Design review of a nanobody against a Buchananbacteria CMP/dCMP-type deaminase

The starting design was a 113-residue nanobody (VHH) with no reliably predicted position on its target, a CMP/dCMP-type deaminase domain-containing protein from Candidatus Buchananbacteria. Nothing was measured in the lab: every structure and every outcome came from computation.

Target sequence, possibly one domain of the protein: MKKREKTEHPSWEETFMQLAVDSSLRSHCEYVCVGAVIANAEKGHEMVLTTGYNGPPRSIAHCDEVGCSRRDQKGSKIPGRLCVGAHAEINSIANAAKAGIIIDGGALFVTLSPCFECAKHIINSGIKEVVYLRLYSDIFPDKKKEEEMAIELLRQAGRNCRLFKGKVRFETKPE

Starting nanobody: EVQLVESGGGVVQPGGSLRLSCVASRIIVSRAIMAWYRQTPGNQRDWLATIFRNGRTDYADSVKGRFTVSRDNAKNTVYLQMNSLRPEDTALYYCRDIWRGYWGQGTLVTVSS

Modelled complex:
């Protein structure tokens, strides 16, 4: 008979999502901060493979220094302007490629549901599962149709895409 | 625990104004993405307005020009100024920390003659 209680630990899924949340804190975007972790989530072999967060490519000025490339000085969107920030999902894939890290068969933990363009790259990188903390349309409701298309594309490609149901912690002030 | 407490709801005549307040505890509103939503019975919560960390704002078309979101960082409070109120603005109004996912309890606004 076991005589001592087991210490409570977060699940691996909670650990990976917490790392994605923490990675999002690196983002300089004034409108949305996204973090991503690609992990080996195979039972018995769990480990972080790579991380990413959204932001301009290396050597390009940060958005909180020079302002959003898609918005004027009043914050209104400028038609036809493109965001200079790369997405967290894509940055995590690019970081793996740069470091020579195999991510085929891995799981992507991301703080917001992926957009349609990211879904294509997630599929082709061999990622088998996408776990998102929140829907992108919760912040930007006008993106709901694109979000639905992205999730459906992942499903059509046989990728498991689901809402995270565990607990994460966010930065708070002490009591 | 994180708490968002809305206040300022009430009964007002069409064309009238109200200011809602959302006092936050244990989060810093100037470092958050704060938003206002509303809900009528049997429906989803509808997004109305967002104030971003840098102070910039965004609005749903249905309230643009009538509603203004703002904040007072010293009081850790977010406001929703509602002008030119209409009967269809009758709803339960919620404050939300969008990124962290926290909701307030809601404050009722009724617009009727």
């Amino acid at each position: 008979m076991k005589k001592r209680e087991k210490t409570e630990h977060p699940s691996w899924e909670e650990t990976f999502m917490q790392l994605a949340v923490d990675s999002s804190l690196r983002s300089h975007c004034e409108y949305v901060c996204v973090g991503a972790v690609i992990a080996n989530a195979e039972k018995g072999h769990e480990m972080v493979l790579t991380t990413g967060y959204n932001g301009p490519p290396r050597s390009i000025a940060h958005c909180d220094e020079v302002g959003c490339s898609r918005r004027d000085q009043k914050g209104s969107k400028i038609p036809g302007r493109l965001c200079v920030g790369a997405h967290a999902e894509i940055n995590s894939i690019a970081n793996a490629a740069k470091a020579g890290i195999i991510i085929d068969g891995g799981a992507l933990f991301v703080t917001l549901s992926p957009c349609f363009e990211c879904a294509k790259h997630i599929i082709n990188s061999g990622i088998k599962e996408v776990v998102y903390l929140r829907l992108y349309s919760d912040i930007f409701p006008d993106k709901k149709k694109e979000e639905e298309m992205a999730i459906e594309l992942l499903r059509q490609a046989g990728r498991n895409c689901r809402l995270f149901k565990g607990k994460v912690r966010f930065e708070t002030k002490p009591e | 625990e994180v708490q968002l407490v809305e206040s300022g709801g009430g009964v007002v005549q069409p064309g009238g104004s109200l200011r809602l307040s959302c006092v936050a505890s244990r989060i810093i509103v100037s470092r958050a993405i704060m938003a206002w939503y509303r809900q009528t019975p049997g429906n989803q919560r509808d997004w109305l307005a967002t104030i971003f960390r840098n102070g910039r704002t965004d609005y749903a078309d249905s309230v643009k020009g009538r509603f203004t979101v703002s904040r007072d960082n010293a009081k850790n409070t977010v406001y929703l100024q509602m002008n030119s109120l209409r009967p269809e603005d009758t709803a339960l109004y919620y404050c939300r920390d969008i990124w962290r996912g926290y909701w307030g309890q809601g404050t009722l606004v009724t617009v009727s003659s």

Numbering runs sequentially along each chain rather than by an antibody scheme. Mutations were always in the binder, and each candidate was built on and compared with the parent, the best design up to that point.

With R31T in CDR1 and N54W in CDR2, predicted binding paralleled the parent's. Trading a positive charge for a small hydroxyl and an amide for a large ring left the binder without a settled position, so neither mutation could be tied to a contact. Both were dropped.

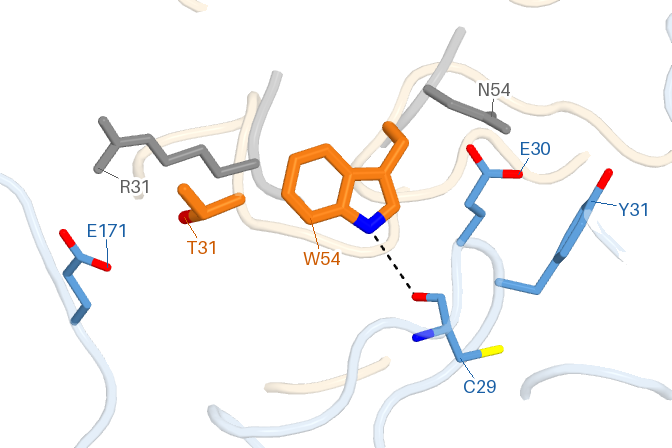
R31T and N54W with target C29, E30, Y31 and E171, showing old side chains in gray, new ones in orange and target residues in blue. Throughout, dashed lines are the polar contacts of just the one model drawn; only those that persist from model to model count as bonds in the text.

I98N, in CDR3, presumably left the binder on par with the parent. A hydrophobic side chain became a polar one of similar size, but the placement stayed too uncertain to read contacts from. The isoleucine stayed.

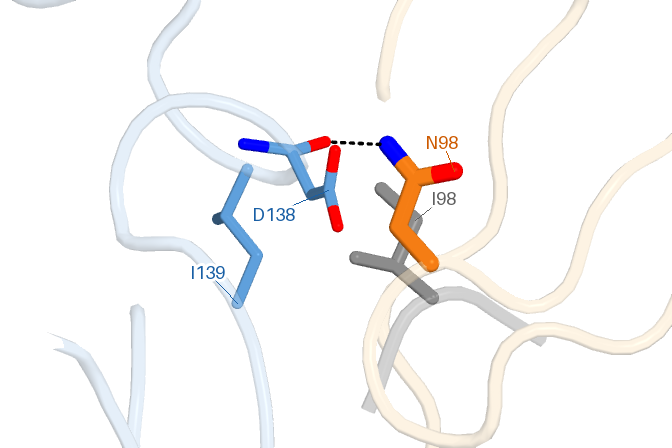
I98N with target D138 and I139.

After R26D in CDR1 and Y102H in CDR3, modelled binding moved downward. The pair reversed a charge and shrank an aromatic ring. Neither version docked convincingly, so contacts offered no explanation and the blame could not be divided. Both were discarded.

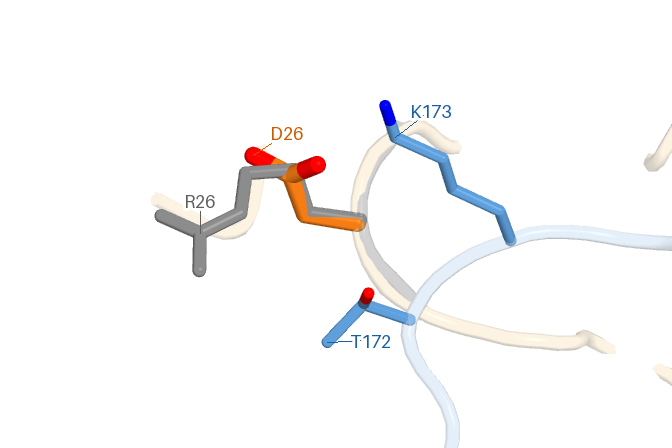
R26D with target T172 and K173, the old binder laid onto the new pose.

R96K, in CDR3, was predicted to preserve affinity. The swap kept a long, positive side chain and left the binder's position as unresolved as before. It was not adopted.

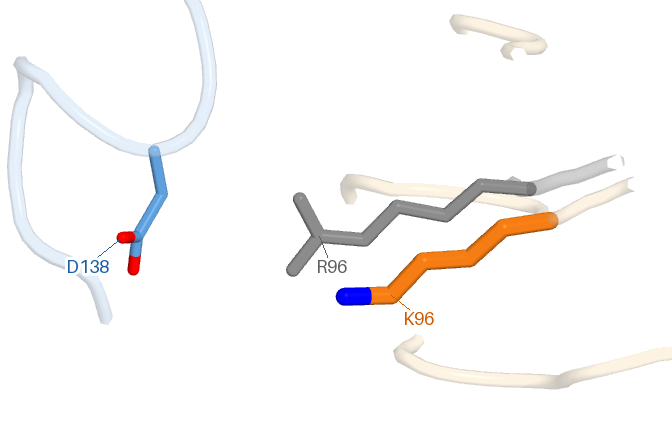
R96K with target D138.

Next came R56S, in CDR2, and predicted affinity improved. The binder now took up a credible position, with S56 hydrogen-bonded to target Y31, a loop residue. A short, neutral side chain may have been easier to fit there than a long cation, particularly with the positive target R71 nearby. This candidate became the parent.

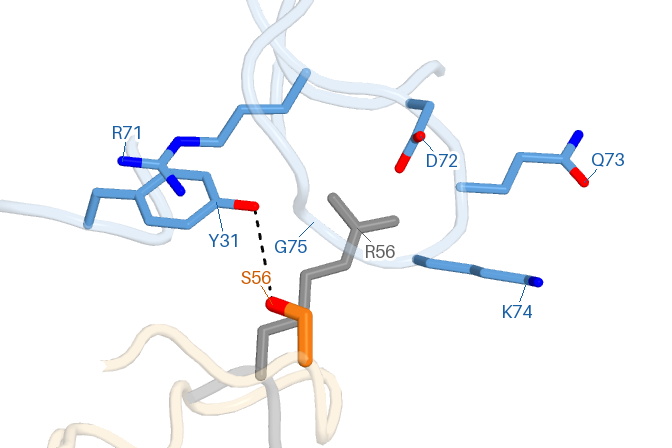
R56S with target Y31 and the stretch from R71 to G75.

Carrying D58L in CDR2, the binder was expected to bind like the parent. D58 had formed a salt bridge with target R71, whereas leucine only grazed target I139. Binder W47 gained packing against target P141, and binder F52 against target I139 and F140. Meanwhile binder Y37 and N54 lost hydrogen bonds to the target's D138 backbone and E30, respectively, and binder W99 left target L25. Gains and losses apparently balanced, and D58 was retained.

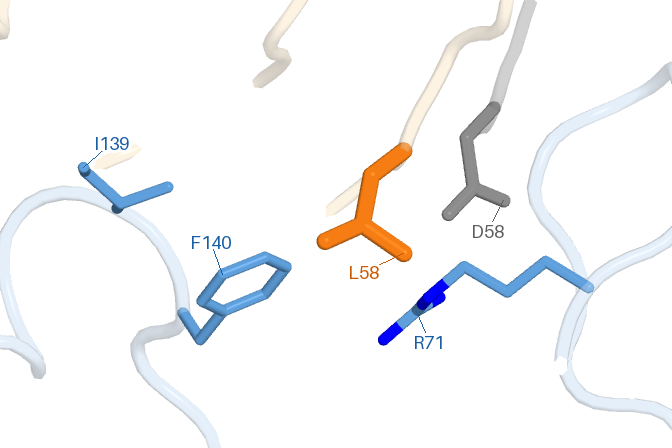
D58L with target R71, I139 and F140.

The modelled binding of the I33N variant, changed in CDR1, matched the parent's. Isoleucine had rested against target Y31, and asparagine hydrogen-bonded to that residue's backbone instead. Binder N54 also bonded to target Y31 and binder W47 met target P141, while binder R26 lost a hydrogen bond to the target's K173 backbone. The site seemed to accept either kind of contact, and I33 stayed.

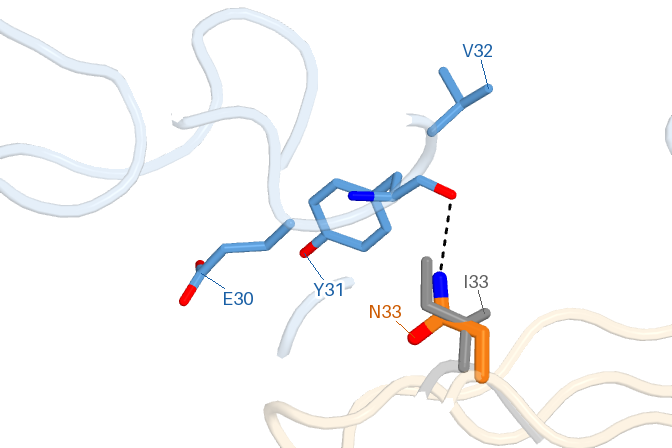
I33N with target E30, Y31 and V32.

R26Y in CDR1 with R100P in CDR3 presumably made the binder far inferior to the parent. R26 had hydrogen-bonded to target T172 and the K173 backbone and lain against E175. R100 had leaned on target F170, with a backbone hydrogen bond to target R134. With both replaced, the binder lost its defined position. Proline restricts the backbone and has no amide hydrogen to donate, but the tyrosine could also have contributed. The pair was rejected.

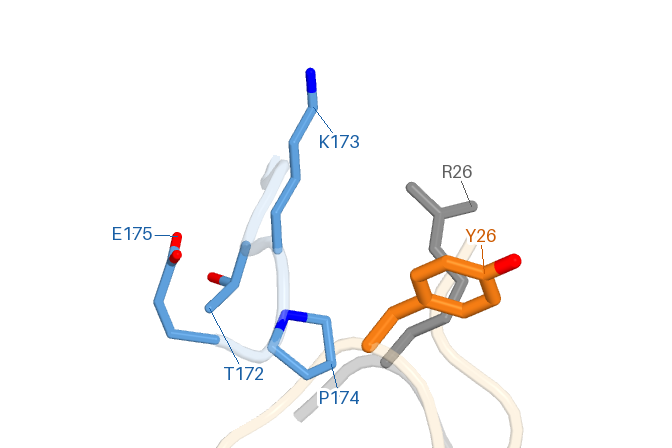
R26Y with target T172, K173, P174 and E175.

After R100E alone, computed binding moved sharply downward. The arginine's contacts with target F170 and R134 gave way to an unresolved placement. Glutamate is shorter and reverses the charge close to target E171, so lost reach and repulsion were both plausible causes. It was not kept.

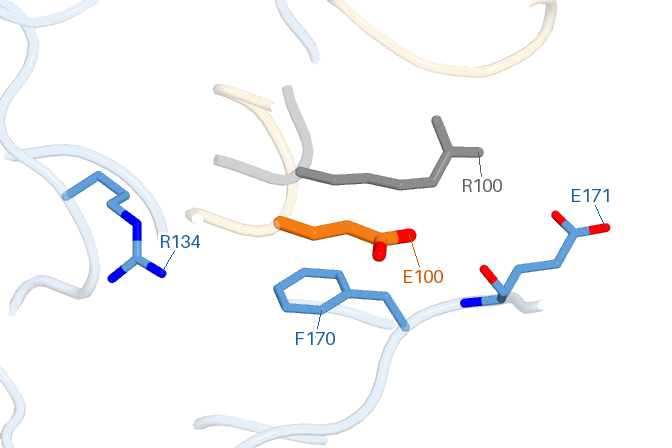
R100E with target R134, F170 and E171.

R100I was predicted to reduce affinity greatly. Again there was no dependable arrangement to replace the contacts with target F170 and R134. Hydrophobicity alone evidently did not suffice: isoleucine lacks arginine's length and charge, and its branch next to the backbone may have hindered the loop. R100 remained.

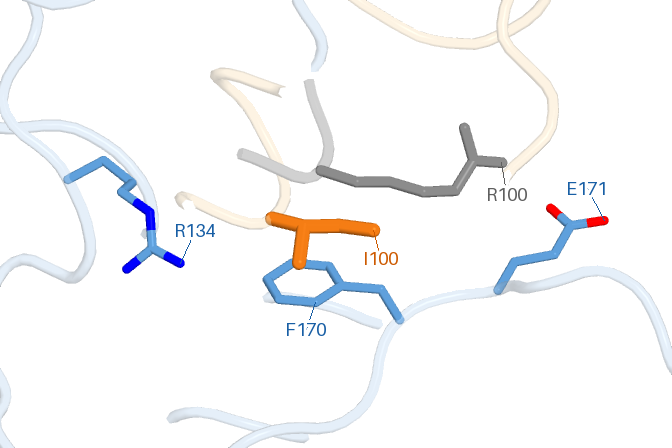
R100I with target R134, F170 and E171.

With I98S, in CDR3, predicted affinity improved. Isoleucine had pressed against target I139, in a helix, while serine only brushed target R134, D138 and I139. Packing appeared elsewhere, with binder I33 on target I139, W47 on target P141 and F52 on target F140. Binder Y37, N54 and S56 lost their hydrogen bonds to target D138, E30 and Y31, respectively. The smaller side chain may have let the binder settle onto this hydrophobic patch. Asparagine had brought no gain here, though it was larger and was tried in a binder with no settled position. The I98S candidate became the parent.

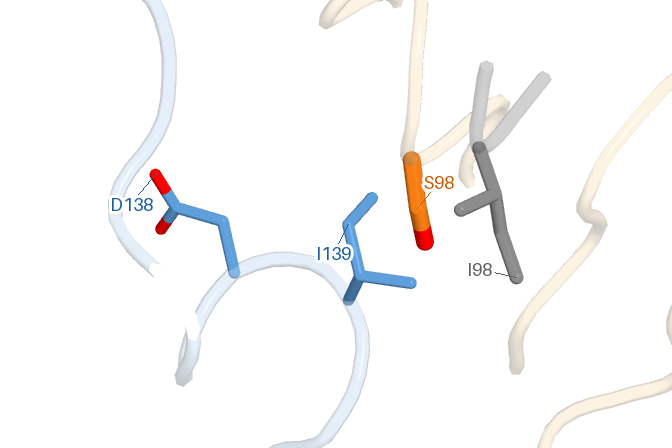
I98S with target D138 and I139.

Carrying R26I in CDR1 and R100L in CDR3, the binder was expected to bind worse than the parent. I26 merely skimmed target K173 and E175, giving up arginine's hydrogen bonds to target T172 and K173. L100 kept both the F170 contact and the backbone bond to R134 on the target, and binder W99 gained target V32. The visible losses lay at position 26, but two positive charges went at once and neither mutation was tested alone. Both were dropped.

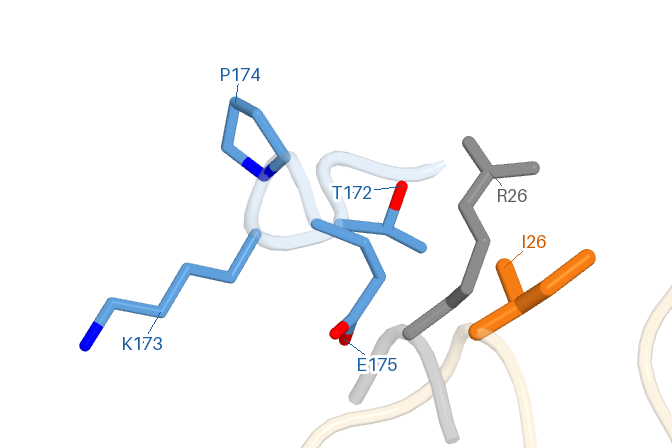
R26I with target T172, K173, P174 and E175.

The R100K variant's predicted binding paralleled the parent's. Lysine reproduced the packing against target F170 and the backbone bond to target R134, although binder I33 slipped off target I139. Set beside glutamate and isoleucine, this suggested that a long, flexible, positive side chain suited the position. With nothing gained, arginine stayed.

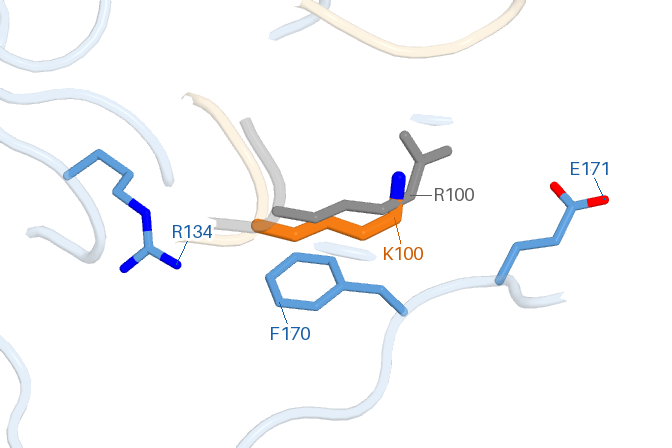
R100K with target R134, F170 and E171.

A32S in CDR1 with G101Q in CDR3 presumably made the binder superior to the parent. Position 32 had no consistent target contact before or after. Glycine had scarcely reached target R134, whereas Q101 lay against it. Binder I33 lost target V32 and I139, and binder R100 lost its backbone bond to R134. The added side chain at 101 was the more visible explanation, but an indirect effect of S32 could not be excluded. Both went into the new parent.

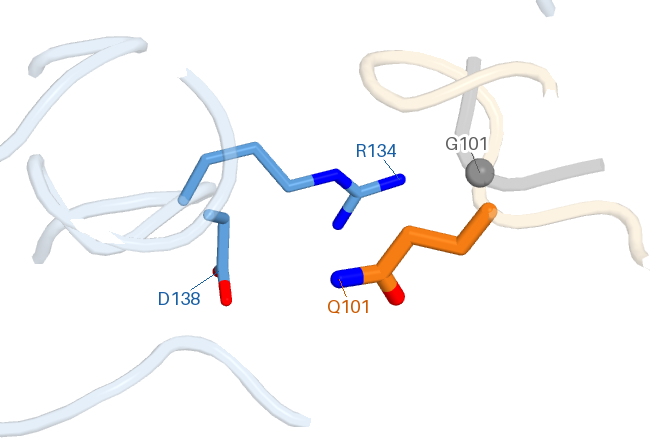
G101Q with target R134 and D138.

After F52D, in CDR2, modelled binding moved steeply downward. The phenylalanine ring had nestled among target Y31, V32 and F140, while aspartate kept only a faint contact with Y31. Binder I33 regained target V32 and I139, and binder N54 bonded to the target's E30 backbone, but binder W47 lost target D142. A short, charged group was probably a poor cover for this nonpolar surface, and it was rejected.

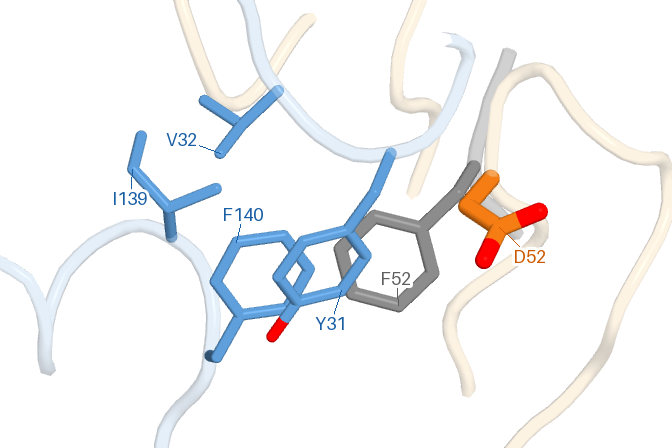
F52D with target Y31, V32, I139 and F140.

F52K was predicted to reduce affinity severely. The ring's contacts with target Y31, V32 and F140 were gone, and the binder could no longer be placed with confidence. Since both charges fared badly, the likely requirement was nonpolar bulk. F52 was retained.

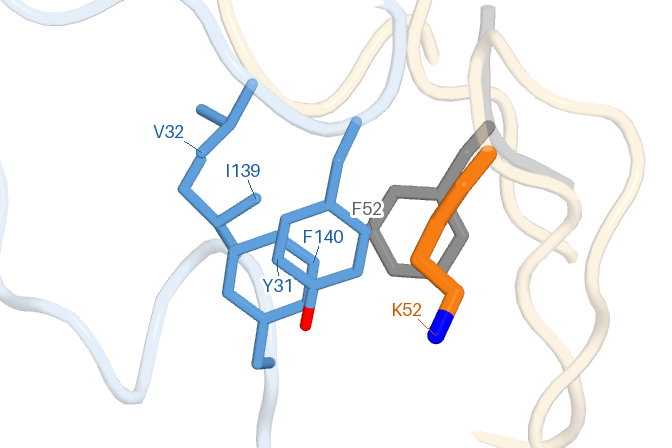
F52K with target Y31, V32, I139 and F140.

With S56R and D58V, both in CDR2, predicted affinity worsened greatly. S56 had lightly touched target Y31 and R71, and D58 had been similarly marginal at target Y31 and K77. The restored arginine lay against target E30 and formed a salt bridge with it, while valine just reached Y31. These contacts did not explain the decline. It agreed with the earlier preference for serine at 56, but valine's share was unknown. Neither was kept.

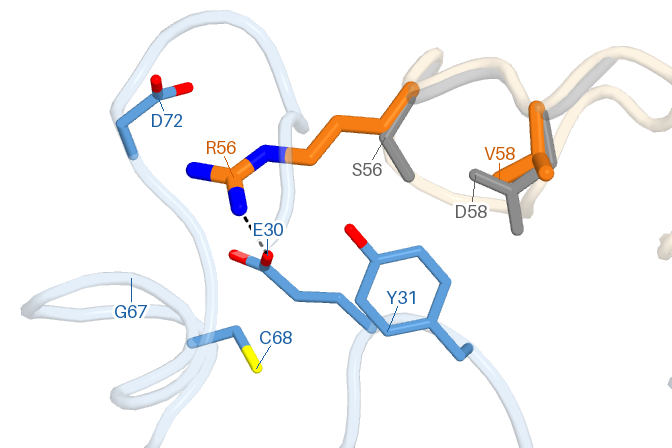
S56R and D58V with target E30, Y31, G67, C68 and D72, the old binder laid onto the new pose.

The best design overall carried A32S, R56S, I98S and G101Q. It was predicted to bind far better than the start, with a moderately confident interface.

Final nanobody: EVQLVESGGGVVQPGGSLRLSCVASRIIVSRSIMAWYRQTPGNQRDWLATIFRNGSTDYADSVKGRFTVSRDNAKNTVYLQMNSLRPEDTALYYCRDSWRQYWGQGTLVTVSS

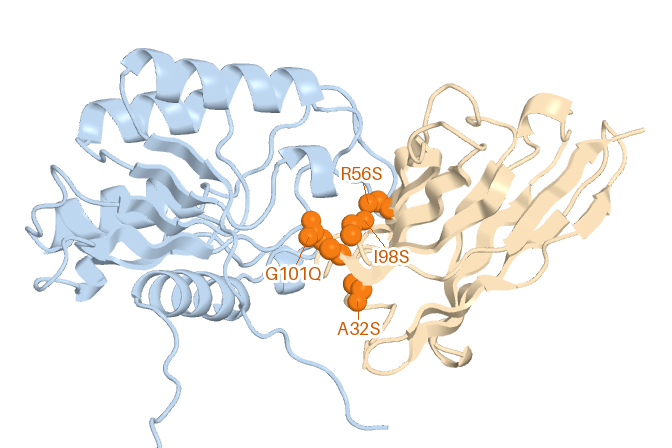
The whole final complex, with the target in pale blue, the binder in pale orange and side chains that differ from the start as orange spheres.

For this target, the predictions favored nonpolar bulk over a largely loop-built surface. Binder F52 covered target Y31, V32 and F140, and did not tolerate either charge. Binder W99 contacted target T111, R134, I139 and F170, with a backbone bond to R134, and framework W47 lay against target P141 and D142. Neither tryptophan was mutated, so their importance rested on contacts alone.

Around that core, the predictions favored arginine or lysine at binder position 100, where R100 finished against target F170 and bonded to the E171 backbone. Binder R26 paired its backbone with target K173 and formed a salt bridge with E175, and binder I28 also rested on K173. Keeping R26 looked prudent, though it was only ever replaced in pairs. Binder N54 held target E30 through packing and a backbone hydrogen bond. Small serines were preferred at binder positions 56 and 98, and Q101 against target R134 was favored in company with S32.

The changes to avoid, by these predictions, were a charge at binder position 52, glutamate or isoleucine at 100, and the pairs R26D with Y102H, R26Y with R100P, R26I with R100L, and S56R with D58V. An added hydrogen bond or salt bridge did not by itself signal a better design.